# Reshaping a helical minibinder against a LIM zinc-binding domain-containing protein

The starting design was a 90-residue helical minibinder resting against the strands and neighbouring loops of its target, a LIM zinc-binding domain-containing protein from Bacillales (possibly a single domain of it).

Target: MDVNKKWLSIPKEFRSQLRKNVFCTKCKDAVTIESFTIEDHQFGIVLHGKCQQCGHEVARVVEAE

Starting binder: SVKAVKRKLRGIIYRIIKKARGLEEDKRRLRKALIEVFKKDLGAKDPEEVVDDVLQLYKNNYNMYRDSPEQRISMMVNIANDAADEVAAQ

Structure prediction before any mutation:
């Protein structure tokens, strides 16, 4: 299955929560991930992007069900 | 490459934290596995020091995501990625 289809198969409300709950090591807090790409992973997907607040690189692991 | 090491780190972190054994067990198992990666795959001068710093950050933020192993995995991945980048830049 295409990684974009895997991401879009997650309900919109949960996708919003996942994007807004990404730990940024520079801000030391949960931030929103921006400009992310999607990587396939053995147990799900990984979002790779930038912290909305400071631009630091962040990743978010999302487990596939 | 650093990208390949980050992928390896992500797999290790996922497998260990997913079991949700608690903070001390997470740290013990992560320490053993991560020291090996930082030593062999990144050539860190002091892999124990790097990993102990990484684990201190995990400890400091553990309670933020106490009820979500998935979020703790993601947090630890970001912490480990930064450490890998820093070691690779030396």
């Amino acid at each position: 299955m295409d990684v974009n289809k895997k991401w879009l198969s997650i309900p919109k409300e949960f996708r919003s929560q996942l994007r807004k709950n990404v730990f940024c090591t520079k801000c030391k807090d949960a931030v929103t991930i921006e400009s992310f790409t999607i990587e396939d992973h053995q147990f799900g997907i990984v979002l790779h992007g930038k912290c909305q607040q400071c631009g630091h690189e962040v990743a978010r692991v999302v487990e596939a069900e | 490459s650093v990208k390949a090491v980050k992928r390896k780190l992500r797999g290790i972190i996922y497998r260990i934290i997913k079991k949700a054994r608690g903070l001390e067990e997470d740290k013990r198992r992560l320490r053993k596995a991560l020291i090996e990666v930082f030593k062999k795959d990144l050539g860190a001068k002091d892999p124990e020091e790097v990993v102990d710093d990484v684990l201190q950050l995990y400890k400091n933020n553990y309670n933020m995501y106490r009820d979500s192993p998935e979020q703790r995995i993601s947090m630890m991945v970001n912490i480990a990625n930064d450490a890998a980048d820093e070691v690779a830049a030396q």

The binder's helix 4 lay along the strands, with Ser74 and Asn78 hydrogen-bonded to the target's backbone. Side chains from helices 3 and 4 gathered around target Phe23, while helix 1 formed salt bridges with target Glu39 and Glu63.

All structures and changes in binding described here were computed, not measured. Each step applied its substitutions to the running best, initially the starting binder.

## Step 1: Positions 64, 75 and 78

Met64→Thr + Met75→Leu + Asn78→Val sharply decreased predicted affinity, and the variant could not be placed reliably on the target. Both methionines had rested against target Phe23, and Asn78 had hydrogen-bonded to the backbone of target Phe23 and Ala59. Valine's side chain cannot make those bonds, a plausible part of the loss.

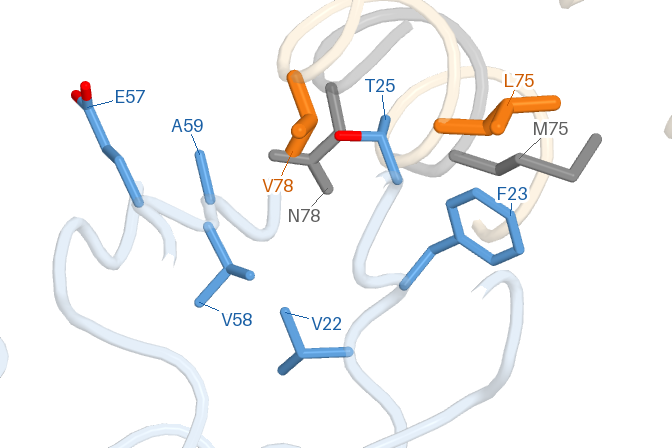
Asn78→Val and Met75→Leu, with old side chains gray, new ones orange and target residues, including Phe23 and Ala59, blue. Only one of the repeated predictions is pictured each time, with dashes for its possible hydrogen bonds; the text follows the consensus of the predictions, so the two can differ.

## Step 2: Positions 61, 77 and 78

With Asn61→Leu + Val77→Tyr + Asn78→Met, predicted affinity decreased steeply. Asn61 had touched target Phe23, while Val77 only grazed target Ala59 and Val61. No dependable complex emerged, but the extra nonpolar surface apparently could not replace the amide at position 78.

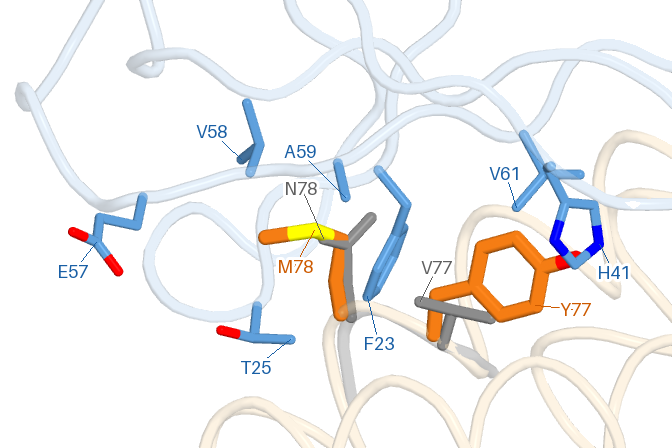
Asn78→Met and Val77→Tyr, laid onto the earlier pose near target Phe23, Ala59 and Val61.

## Step 3: Positions 14 and 82

Tyr14→Lys + Asp82→His brought a large decrease in predicted affinity and left the binder's placement uncertain. Tyr14 had leaned on target Phe43 and hydrogen-bonded to target Glu63, while Asp82 had bonded to target Thr25 and His56. Losing either the aromatic ring or the compact carboxylate could have been responsible.

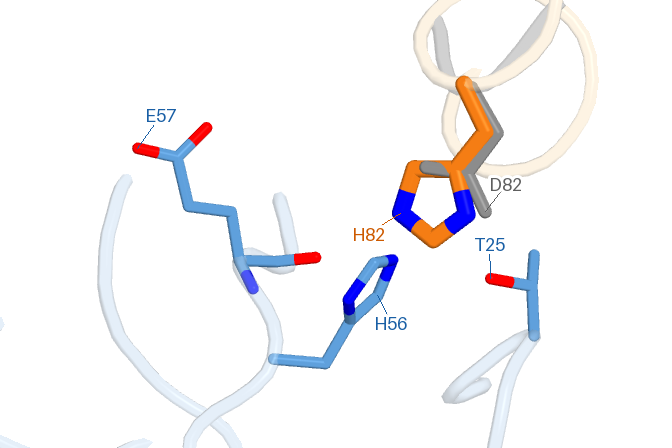
Asp82→His, overlaid on the earlier pose beside target Thr25 and His56.

## Step 4: Positions 14 and 78

After Tyr14→Phe + Asn78→Leu, predicted affinity decreased greatly, with no convincing binding arrangement. Both substitutions roughly preserved size while removing hydrogen-bonding groups, suggesting that shape alone was insufficient at one or both sites.

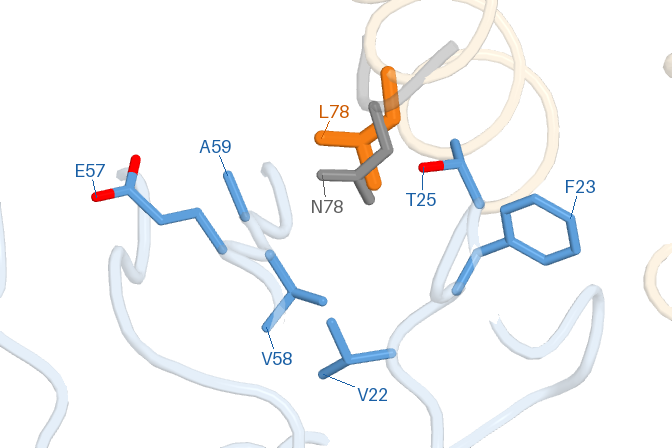
Asn78→Leu beside target Phe23, Val58 and Ala59.

## Step 5: Positions 70, 77 and 78

Glu70→Tyr + Val77→Phe + Asn78→Ile decreased predicted affinity by a wide margin. Glu70 had formed a salt bridge with target Arg60 and bonded to the backbone of target Glu63, close to that residue's negative charge. The new contacts were unresolved, but greasy side chains would poorly suit exposed backbone groups.

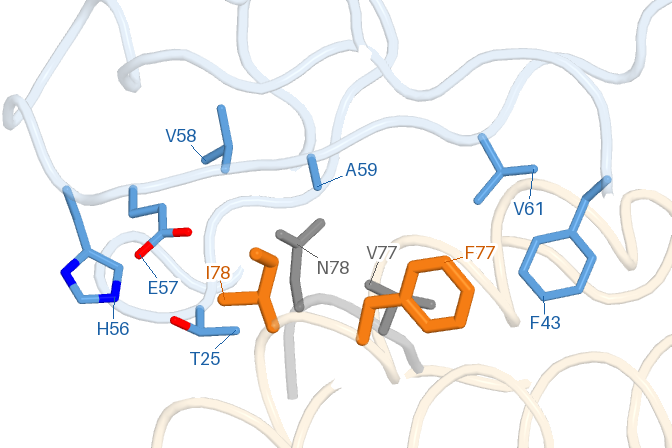
Asn78→Ile and Val77→Phe near target Val58, Ala59 and Val61.

## Step 6: Positions 14, 70 and 82

For Tyr14→Asn + Glu70→Gln + Asp82→Tyr, the decrease in predicted affinity was large. The variant gave up the ring against target Phe43, the charge paired with target Arg60 and the carboxylate by target Thr25. Without a trustworthy structure, the cause remained open.

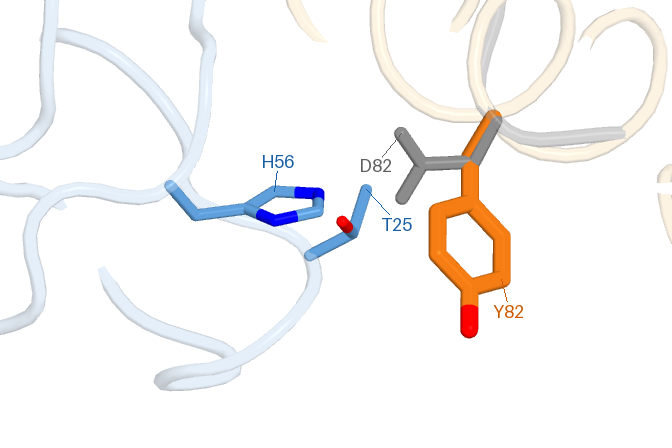
Asp82→Tyr, superimposed on the earlier pose near target Thr25 and His56.

## Step 7: Positions 75 and 82

Met75→Leu + Asp82→Thr strongly decreased predicted affinity, leaving no settled position on the target. Leucine remained a reasonable hydrophobic partner for target Phe23, so suspicion fell on threonine, which is uncharged and shorter than aspartate. Neither was tested alone.

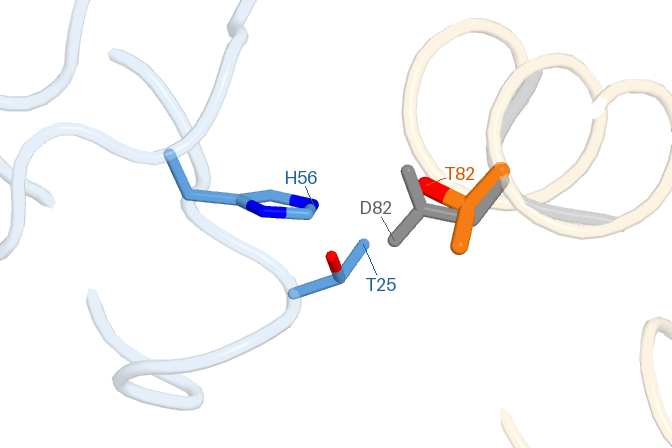
Asp82→Thr, placed on the earlier pose next to target Thr25 and His56.

## Step 8: Positions 14, 15 and 75

With Tyr14→Trp + Arg15→Tyr + Met75→Val, predicted affinity increased, and the variant became the running best.

Trp14 kept the hydrogen bond to target Glu63 and spread its larger ring across target His41, Phe43, Gly44 and Val61 through Glu63. Tyr15 settled against target Phe43, where arginine had made no lasting contact, and Val75 still met target Phe23. Elsewhere, binder Glu70 gained contact with target Val62, binder Arg10 lost some packing, and binder Ser74 lost its hydrogen bond to target Arg60. Broader aromatic coverage of the loop and adjacent strand probably outweighed those losses.

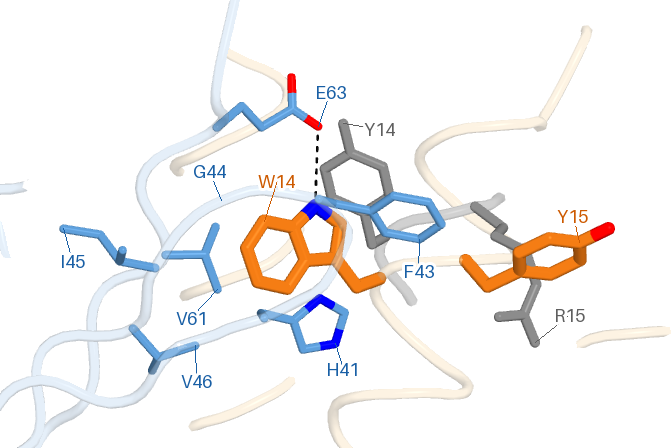
Tyr14→Trp and Arg15→Tyr with target His41, Phe43, Gly44, Val61 and Glu63.

## Step 9: Positions 7, 14 and 26

Arg7→Glu + Trp14→Tyr + Asp26→Glu sharply decreased predicted affinity relative to the new running best. Tyr14 reached only target Phe43 and Glu63, and binder Tyr15 lost its hold on that phenylalanine. Position 7 merely brushed the target and position 26 had no steady contact, making the smaller ring the likeliest cause.

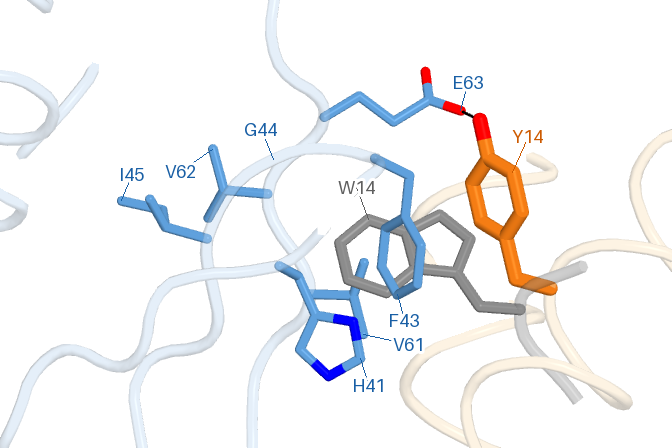
Trp14→Tyr among target His41, Phe43, Val61 and Glu63.

## Step 10: Positions 6, 70 and 78

Lys6→Met + Glu70→Asn + Asn78→Tyr produced a steep decrease in predicted affinity and no credible complex. In the running best, Lys6 had paired with target Glu57, and Glu70 with target Arg60. Both binder charges disappeared, and tyrosine was probably too bulky to reproduce Asn78's backbone bonds.

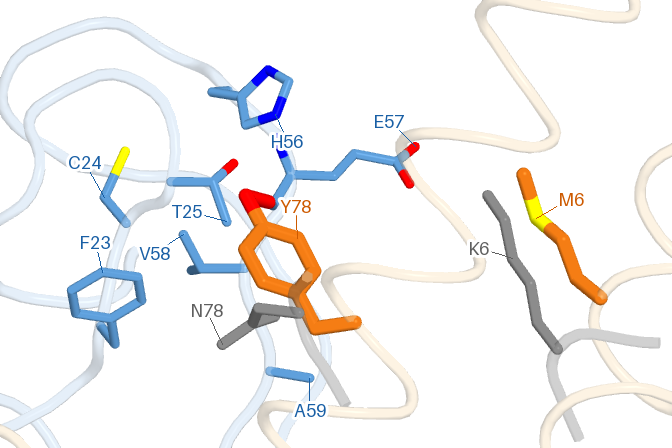
Asn78→Tyr and Lys6→Met near target Phe23, Glu57 and Ala59.

## Step 11: Positions 11 and 70

Gly11→Asp + Glu70→Ala produced a large increase in predicted affinity, and both substitutions were carried forward.

Glycine had scarcely reached target His41, whereas Asp11 hydrogen-bonded to it. Ala70 surrendered the salt bridge and backbone bond but removed a negative charge beside target Glu63. Binder Gln71 also gained a hydrogen bond to target Asn21, while binder Trp14 lost contact with target Val62.

New bonds and reduced repulsion may both have helped. Earlier replacements of Glu70 had removed the charge too, but always alongside changes to binder Asn78 or Asp82 that could have masked a benefit.

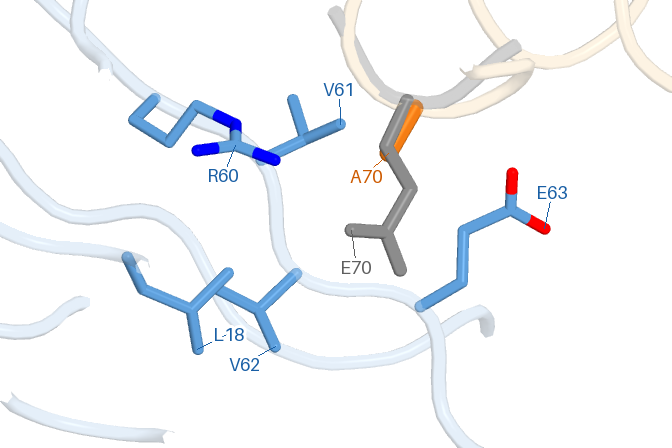
Glu70→Ala beside target Arg60, Val62 and Glu63.

## Step 12: Positions 73 and 79

After Ile73→His + Ile79→Asn, predicted affinity decreased heavily and the binder's position became uncertain. The isoleucines had nestled against target Val61 and Phe23, respectively. Polar replacements were presumably poor partners for those hydrophobic surfaces.

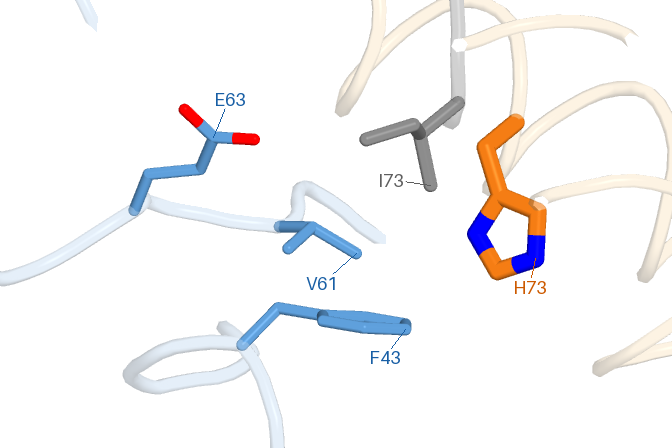
Ile73→His near target Phe43, Val61 and Glu63.

## Step 13: Positions 6, 74 and 82

Lys6→Arg + Ser74→Phe + Asp82→Leu greatly decreased predicted affinity, with no reliable structure to inspect. Lys6 by now hardly touched the target, but Ser74 had sat against target Arg60 and bonded to the backbone of target Val61. Phenylalanine may have crowded that spot, and leucine could not supply Asp82's hydrogen bonds.

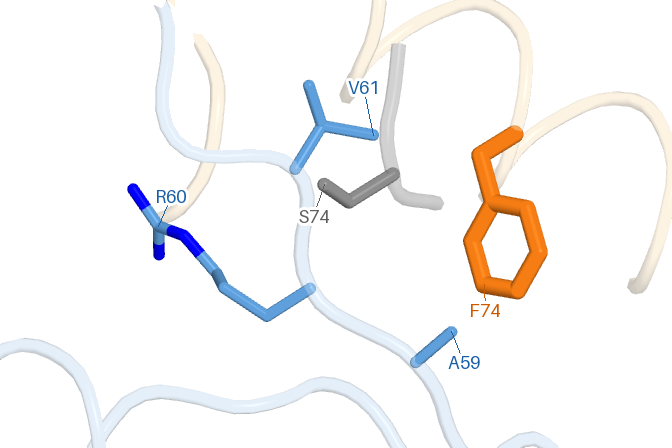
Ser74→Phe against target Ala59, Arg60 and Val61.

## Step 14: Positions 10, 74 and 77

With Arg10→His + Ser74→Asp + Val77→Tyr came a large decrease in predicted affinity and an ill-defined complex. Histidine was unlikely to preserve Arg10's salt bridge with target Glu39. Aspartate put a charge near the target's backbone, and tyrosine added bulk close by, so any of the three could have contributed.

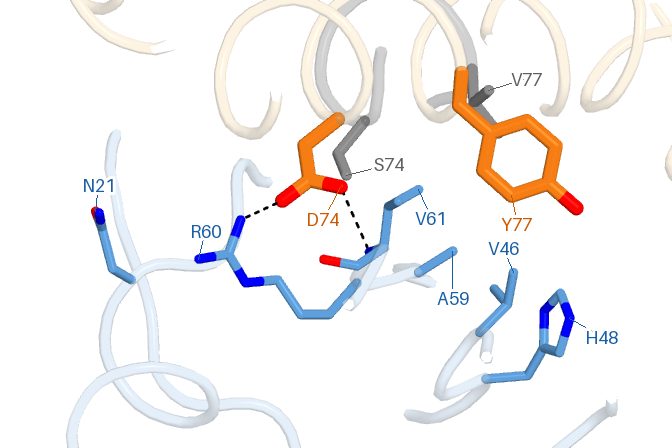
Ser74→Asp and Val77→Tyr near target His48, Ala59, Arg60 and Val61.

## Step 15: Positions 14 and 64

Trp14→Glu + Met64→Leu decreased predicted affinity severely, and no clear binding mode remained. Glutamate replaced a broad ring with a negative charge near target Glu63, probably a double penalty. Leucine may also have disturbed the packing Met64 had made with target Phe23, Asp29 and Ala30.

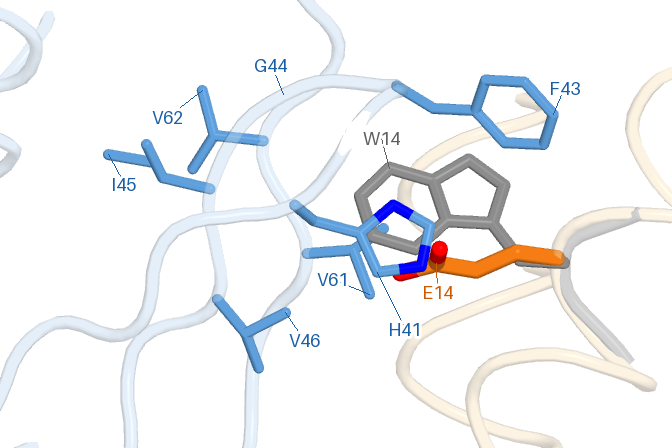
Trp14→Glu, laid onto the earlier pose by target His41, Phe43 and Val61.

## Step 16: Positions 14 and 70

Trp14→Tyr + Ala70→Glu restored two starting residues and sharply decreased predicted affinity. The variant could not be positioned with confidence, although the starting design had accommodated both. A smaller ring and renewed repulsion from target Glu63 would fit the decrease, but the contacts did not fully explain the uncertain placement.

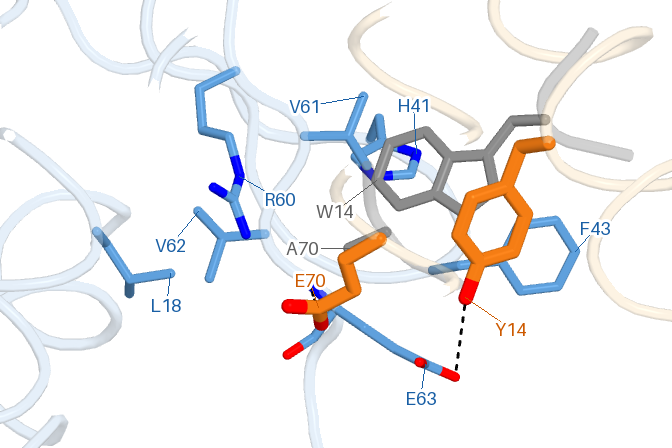
Trp14→Tyr and Ala70→Glu with target Phe43, Arg60 and Glu63.

## Step 17: Positions 18 and 79

With Lys18→Met + Ile79→Val, predicted affinity decreased, though less steeply than in the previous step. Met18 still touched target Phe43 and Glu63 but could not form lysine's salt bridge with the latter. The shorter Val79 only skimmed target Phe23. Either loss could account for the result.

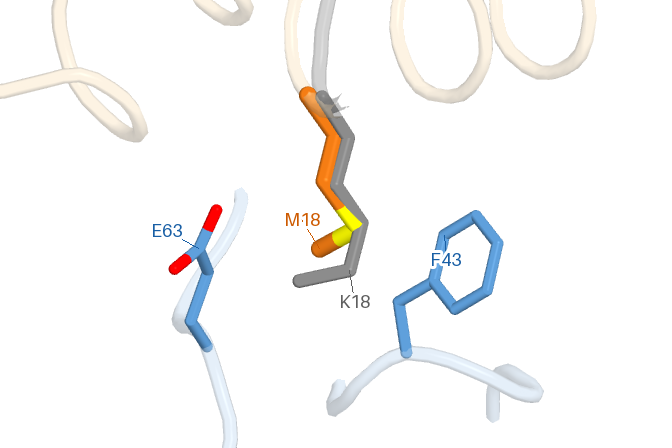
Lys18→Met beside target Phe43 and Glu63.

## The resulting design

The best design overall came from step 11 and carried Gly11→Asp + Tyr14→Trp + Arg15→Tyr + Glu70→Ala + Met75→Val. Its interface was confidently modelled, and its predicted affinity was far above that of the start.

Final binder: SVKAVKRKLRDIIWYIIKKARGLEEDKRRLRKALIEVFKKDLGAKDPEEVVDDVLQLYKNNYNMYRDSPAQRISVMVNIANDAADEVAAQ

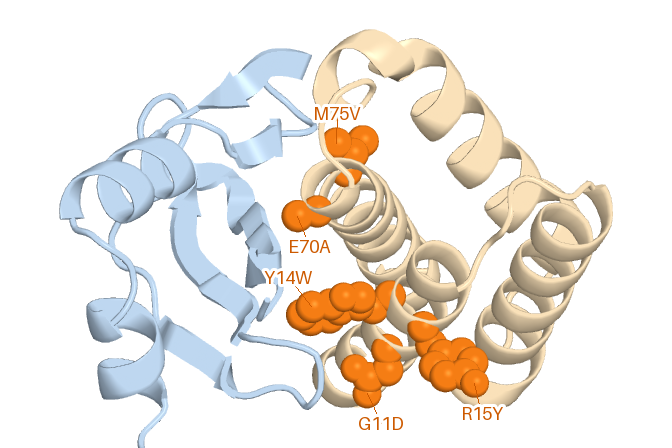
The final complex, with the target pale blue, the binder pale orange and side chains that differ from the start as orange spheres.

## What this target wants from a binder

Substitutions always came in groups, so individual preferences remain inferences.

On helix 1, the predictions favored broad aromatic coverage of the target's Phe43 loop by binder Trp14 and Tyr15. Around these sat complementary polar groups: binder Arg10, Asp11 and Lys18 facing target Glu39, His41 and Glu63, respectively.

On helix 4, they favored compact hydrogen-bonding side chains, with binder Ser74 and Asn78 meeting the target's backbone and binder Asp82 meeting target Thr25 and His56. Hydrophobic packing completed the interface, with binder Ile73 on target Val61 and binder Met64, Val75 and Ile79 around target Phe23. Small, neutral alanine suited binder position 70.

The predictions argued against shrinking the binder's ring at 14, removing the positive charge at 18, returning an acid to 70, making 73 and 79 polar, or trading the small polar residues at 74, 78 and 82 for bulky or greasy ones.